# Shaping a nanobody interface against acylphosphatase

Target, acylphosphatase: MARTVRVHLIIHGLVQGVWYRKHAAEEARRSGLAGYVRNLPDGSVEAEAEGEPDAVDRFVQWCGKGPPLARVQQVQVSPRPVIGQAGFAVVR

Starting binder, a nanobody (VHH): EVQLVESGGGLVQPGGSLRLSCAASGFISDLVRMAWYRQAPGKGRELVAGIMLFEGKNYADSVKGRFTISRDNAKNTLYLQMNSLRPEDTAVYYCAASEGLNYNPENFKHWGQGTLVTVSS

The predicted pose of the binder on its target:
Amino acid sequence: MARTVRVHLIIHGLVQGVWYRKHAAEEARRSGLAGYVRNLPDGSVEAEAEGEPDAVDRFVQWCGKGPPLARVQQVQVSPRPVIGQAGFAVVR
Amino acid sequence: EVQLVESGGGLVQPGGSLRLSCAASGFISDLVRMAWYRQAPGKGRELVAGIMLFEGKNYADSVKGRFTISRDNAKNTLYLQMNSLRPEDTAVYYCAASEGLNYNPENFKHWGQGTLVTVSS
């Protein structure tokens, strides 16, 4: 049986206006992850990712780097229950 | 306050094995990243192996195939199994951990005191 895990992420730093959501969605889709990414009003980015454990761990690590124009300062990571989401969405 | 305490170091002959342990206590939230670093005399500290919350692993090229990192979240313990040891593995080995990602990838929030590994004939 395939094991599935889910995480919630809050990404702080210079992370809005730098194509973060676009690159995060591309990374998540390449890794076969479901979930979402969105900008929060306080300037941070929120994401959830669900899928294979190794792929979720890689996505979390990618979120700490971000796209070339981002300056990620901190990523808060919290496990979440799996919800069976399909696809990865950029949410406005 | 998170505390990390390493053990298992010692003197071993080339080709031998050691298993390092790092006991973690005092954390409130999950330790997302844990890692082993080492520092040989007169050299900078270098990453040996890292492990993520769901056991995604990475290794320095110099130790791939010889060292295995693992974690036991029920015991809050990080391990490093070191096989086929060489004299160049001689160093103080440090445990490191963080609750989230802060960043510079080498900016772990919590560090142990170190355990000495000496590989010598």

The site spanned a target helix, including P53 to Q61, and neighbouring strands bearing V5, V7 and Q73 to P79. In the binder's CDR2 loop, M52 lay against the helix and F54 reached between helix and strand, while the backbone hydrogen-bonded to target D57. CDR1 touched target V77 and P79, and CDR3 residues L101 and Y103 paired with the backbone of target V75 and Q73, respectively.

All structures and outcomes here are computed predictions, untested by experiment. Each trial edited the baseline, the best binder so far. Numbering runs sequentially along each chain rather than by an antibody scheme.

## Trial 1

V32→T, L53→I and L101→K were expected to reduce affinity sharply. The original side chains had touched nonpolar target residues, with binder L101 resting on V60 and V75. Placing a charge there may have been costly, but no reliable pose emerged to show it.

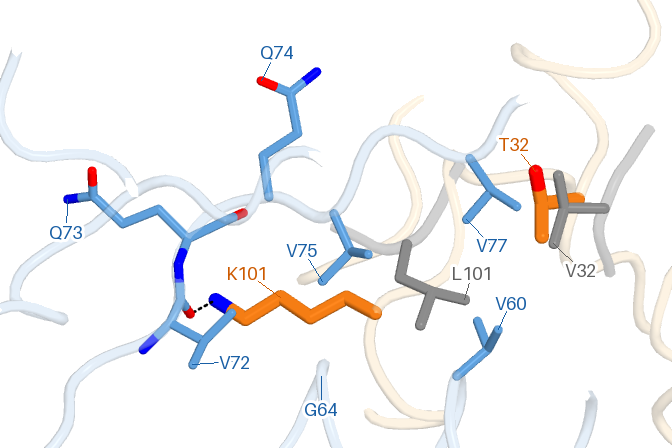
L101→K and V32→T with target V60, V75 and V77, showing old side chains in gray, new ones in orange and target residues in blue. In every panel, a dashed line is a polar contact in that particular model; only those that persist from model to model count as bonds in the text.

## Trial 2

With L53→I and G56→R, the modelled interaction got stronger, and both edits entered the baseline. Binder R56 kept the backbone bond to target D57 and added a salt bridge to D54 and a hydrogen bond to Q61, apparently outweighing repulsion from target R58. Binder I53 exchanged packing against target P79 for a backbone bond to D57.

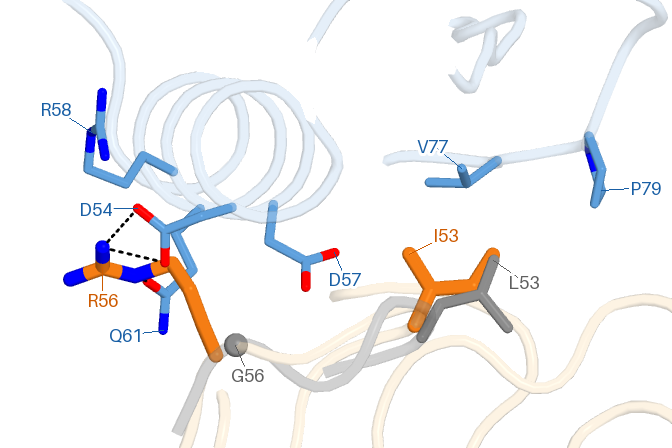
G56→R and L53→I with target D54, D57, R58, Q61 and P79.

## Trial 3

E55→G, L101→G and N102→I were expected to enhance affinity greatly, and all were carried forward. The pose shifted: binder G101 paired with the backbone of target V77 instead of V75, and binder Y103 now paired with V75 while settling against target V60, Q61 and G64. Binder I102 packed against target Q74 and Q76, whereas asparagine had made only glancing contact. The glycines gave up side-chain packing but may have allowed this better fit.

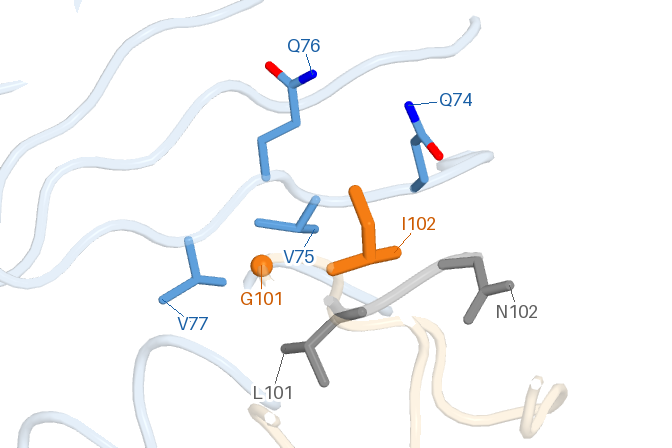
L101→G and N102→I with target Q74 to V77, the old binder overlaid on the new pose.

## Trial 4

I53→R and G101→Y weakened the modelled interaction. Binder position 53 was now peripheral with either side chain. Binder Y101 lost the backbone bond to target V77, and neighbouring I102 and Y103 lost some packing, suggesting that the ring unsettled the loop.

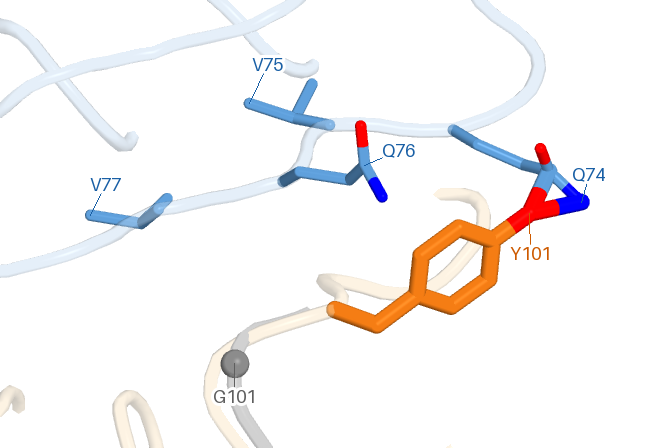
G101→Y with target Q74 to V77.

## Trial 5

After M52→Y, G101→L and Y103→Q, the modelled interaction became much weaker. CDR3 returned to its original pairing with target V75 and Q73, losing both the aromatic contact with the helix and the packing of binder I102. Binder Y52 also lacked methionine's contact with target V60.

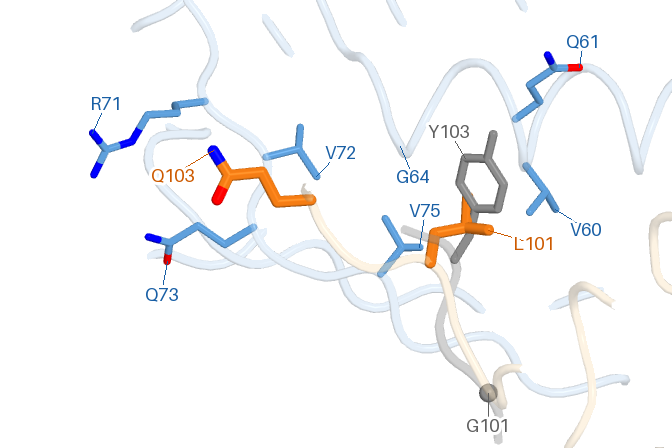
Y103→Q and G101→L with target V60, Q73 and V75, the old binder overlaid on the new pose.

## Trial 6

V32→P and F54→Y were expected to reduce affinity. Both positions kept their partners, so the contacts did not explain the result. Proline may have strained CDR1, or the added hydroxyl may have suited the largely nonpolar surroundings poorly.

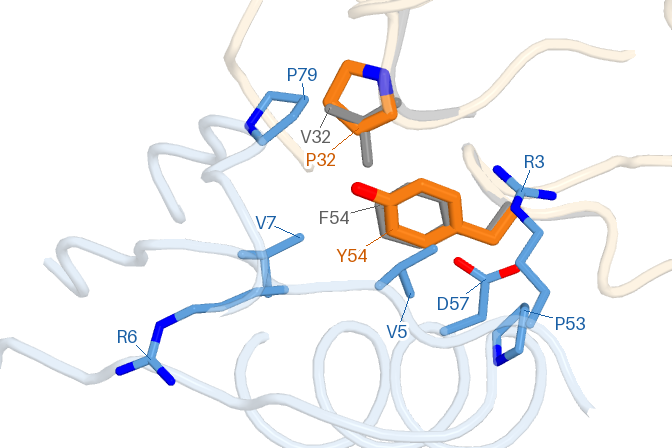
F54→Y and V32→P with target V5, V7, P53, D57 and P79.

## Trial 7

G101→E, I102→L and Y103→R made the modelled interaction far weaker. In a shifted pose, binder E101 paired with target V75, and binder L102 only grazed the surface. Binder R103 lost tyrosine's contacts and lay near target R71, where like charges probably repelled.

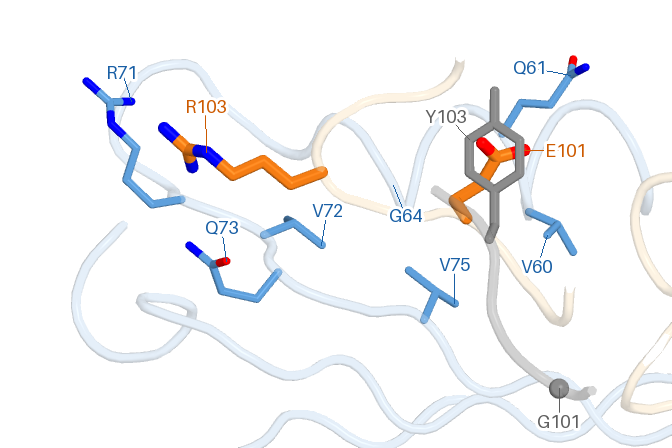
Y103→R and G101→E with target Q61, G64, R71 and V75, the old binder overlaid on the new pose.

## Trial 8

F54→N and G101→K were expected to reduce affinity greatly. The binder adopted a different pose, with its K101 bonding to the backbone of target G64, V72 and V75. Binder N54 left the pocket lined by target V5, V7, P53 and V56, plausibly being too small and polar to fill it.

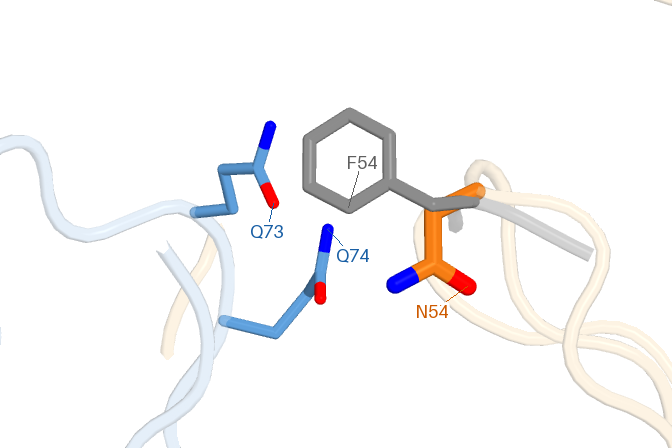
F54→N with target Q73 and Q74, the old binder overlaid on the new pose.

## Trial 9

With M52→Q, G55→L and I102→S, the modelled interaction got much weaker. Polar groups replaced hydrophobic side chains that had rested on the target's helix and strand. That may have mattered, but the binder could not be placed reliably enough to tell.

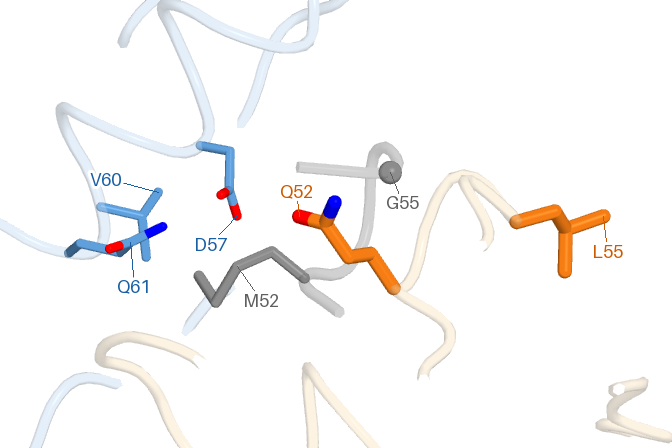
M52→Q and G55→L with target D57, V60 and Q61.

## Trial 10

L31→N, R56→S and N104→R were expected to reduce affinity substantially. Binder S56 hydrogen-bonded to target D54 and D57 but lacked the salt bridge and the reach to Q61. Binder I102 and Y103 also lost some packing, and new contacts from its N31 and R104 evidently did not compensate.

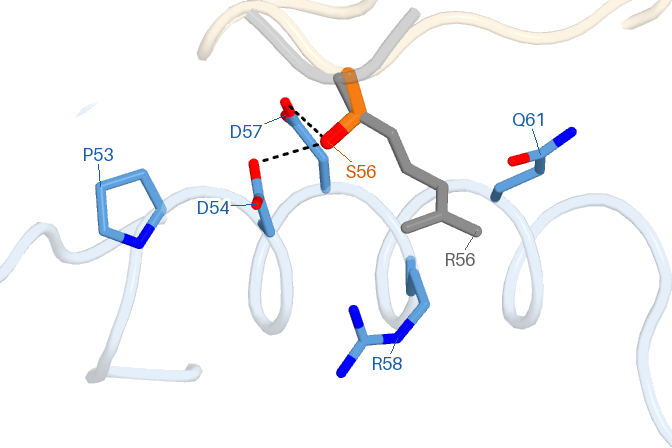
R56→S with target D54, D57, R58 and Q61.

## Trial 11

V32→T, K57→T and G101→N gave a weaker modelled interaction. Binder N101 preserved the backbone pairing with target V77 and even added contacts there. However, binder T32 lost touch with V77, and binder I102 with target Q76, which may have outweighed the gain.

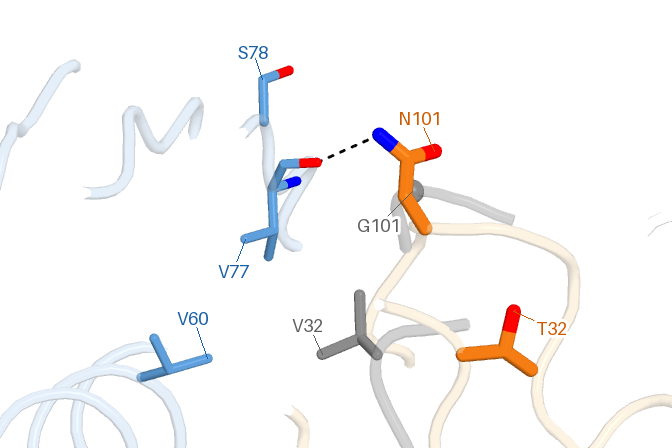
G101→N and V32→T with target V60, V77 and S78.

## Trial 12

K57→T, N104→R and K109→D were expected to enhance affinity, and all joined the baseline. Binder N104 had only brushed target Q73, whereas the longer arginine packed against target Q74 and hydrogen-bonded to it. Binder positions 57 and 109 made no lasting contact before or after, although indirect effects of their altered charge remained possible.

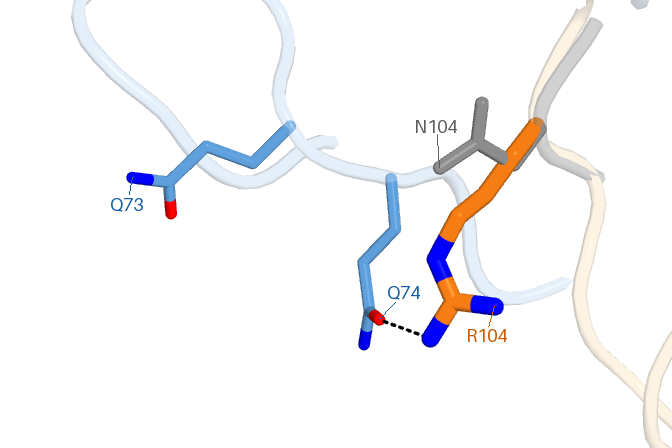
N104→R with target Q73 and Q74.

## Trial 13

Following D30→F, F54→Y and R104→H, the modelled interaction became far weaker. Binder F30 gained packing against target V77 and P79, but binder H104 lost the hold on target Q74. Tyrosine again kept phenylalanine's partners, while nearby binder R56 lost its packing against target D54.

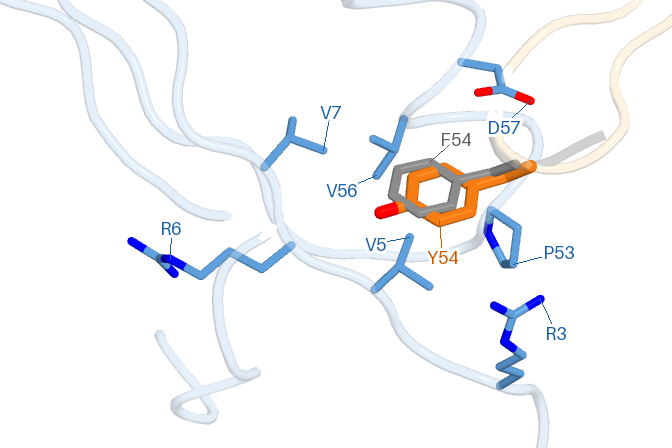
F54→Y with target V5, V7, P53, V56 and D57.

## Trial 14

V32→T, R56→G and G100→R were expected to reduce affinity sharply. Binder G56 retained only the backbone bond to target D57, and threonine again lost valine's contact with target V77. Binder R100 found no steady partner, so the added arginine replaced none of the lost one's interactions.

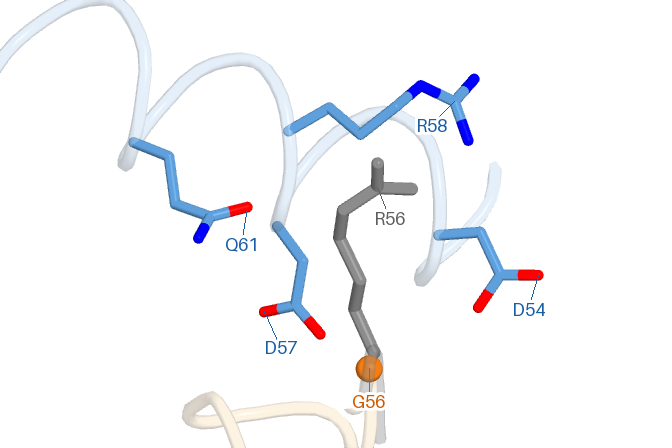
R56→G with target D54, D57, R58 and Q61.

## Trial 15

G55→R, G101→T and I102→L greatly weakened the modelled interaction. Binder R55 merely kept glycine's backbone bond. In CDR3, T101 lost the pairing with target V77 and L102 only skimmed target Q74, suggesting that hydrophobicity alone could not keep the loop seated.

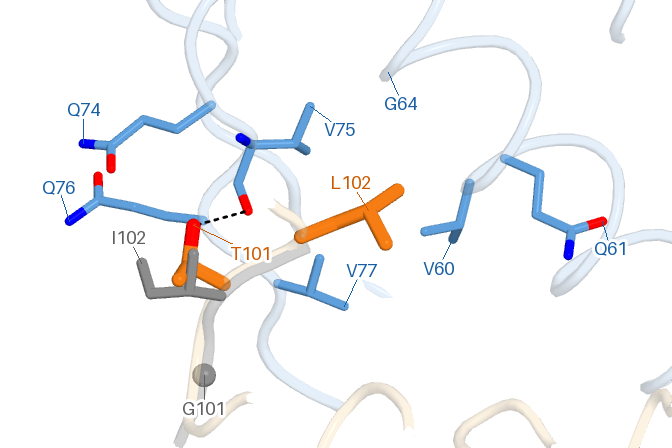
I102→L and G101→T with target Q74 to V77.

## Trial 16

F54→I and G101→F were expected to reduce affinity markedly. The edits altered both the aromatic anchor in CDR2 and the residue paired with target V77. Without a dependable pose, the structural cause remained uncertain.

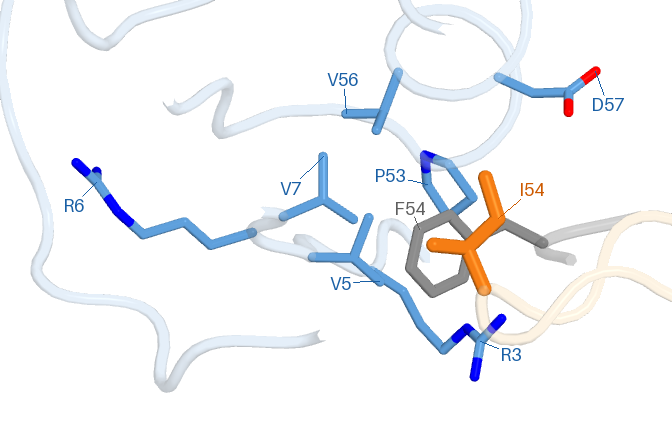
F54→I with target V5, V7, P53, V56 and D57.

## Trial 17

With D30→W and I102→N, the modelled interaction got weaker. Binder W30 spread over target V77, S78 and P79, where aspartate had made little contact. Meanwhile, binder N102 lost isoleucine's packing and R104 its hydrogen bond to target Q74, apparently a greater cost.

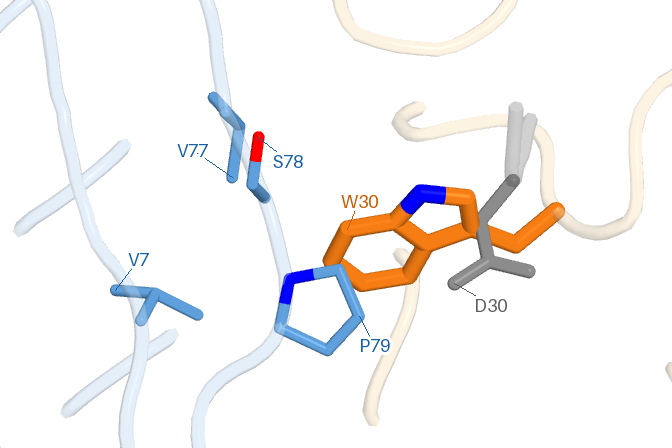
D30→W with target V7, V77, S78 and P79.

## Trial 18

S29→I and R56→G were expected to reduce affinity greatly. Binder position 29 had no steady partner either way, making the loss of arginine's bonds to target D54 and Q61 the likelier cause. Binder V32 and R104 also lost packing, while its L31 and I53 gained contacts.

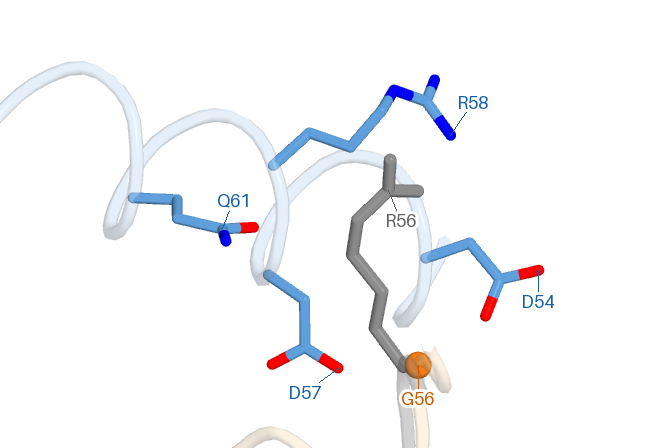
R56→G with target D54, D57, R58 and Q61.

## Trial 19

F54→K, I102→E and Y103→Q left the modelled interaction far weaker. No trustworthy pose was found. Charged or polar groups had replaced major packing residues in CDR2 and CDR3, probably undermining both loops at once.

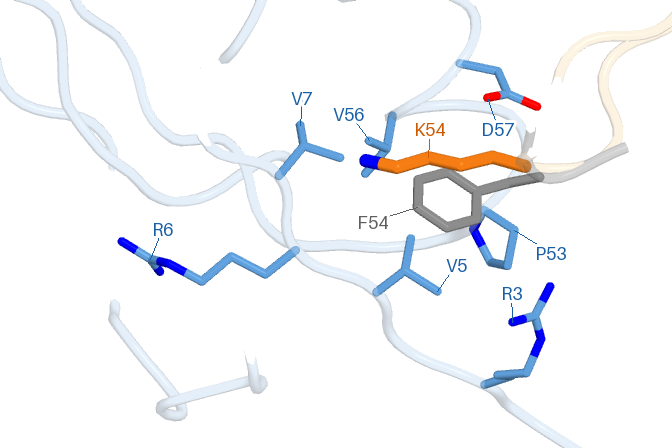
F54→K with target V5, V7, P53, V56 and D57, the variant overlaid on the baseline pose.

## The resulting design

The best design came from trial 12: EVQLVESGGGLVQPGGSLRLSCAASGFISDLVRMAWYRQAPGKGRELVAGIMIFGRTNYADSVKGRFTISRDNAKNTLYLQMNSLRPEDTAVYYCAASEGGIYRPENFDHWGQGTLVTVSS

It carried L53→I, E55→G, G56→R, K57→T, L101→G, N102→I, N104→R and K109→D. Its interface was predicted with confidence, and its modelled interaction was far stronger than that of the starting binder.

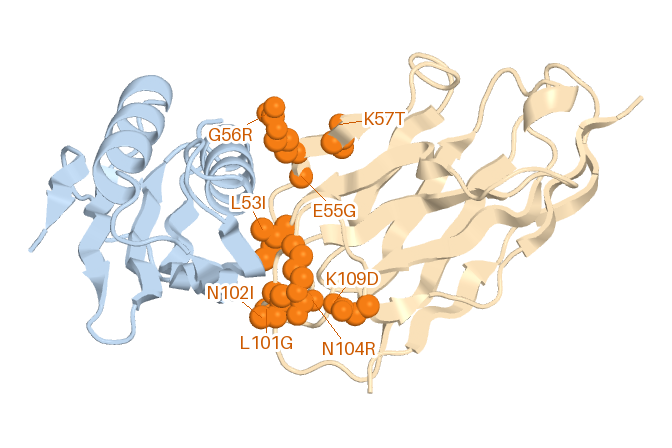
The final complex, with the target in pale blue, the binder in pale orange and side chains that differ from the start as orange spheres.

## What this target wants from a binder

In CDR2, the predictions favored a nonpolar aromatic ring, F54, between the target's helix and strand, with flexible, hydrophobic M52 alongside the helix. The backbone of binder residues 54 to 56 engaged target D57, and the long, positive side chain of binder R56 reached target D54 and Q61.

In CDR3, they favored backbone pairing with target V77 and V75, through a minimal residue at 101 (glycine) and an aromatic one at 103 (tyrosine) that also lay against the helix. Branched, hydrophobic I102 and the long hydrogen-bond donor R104 extended the binder's hold along the strand, supported by V32 in CDR1.

The predictions disfavored shortening binder R56, giving G101 a side chain, replacing F54 even with tyrosine, or putting polar or charged residues in place of V32, I102 or Y103. Extra aromatic packing at binder position 30 did not offset losses elsewhere. Because every trial combined edits, these preferences were inferred from patterns rather than isolated effects.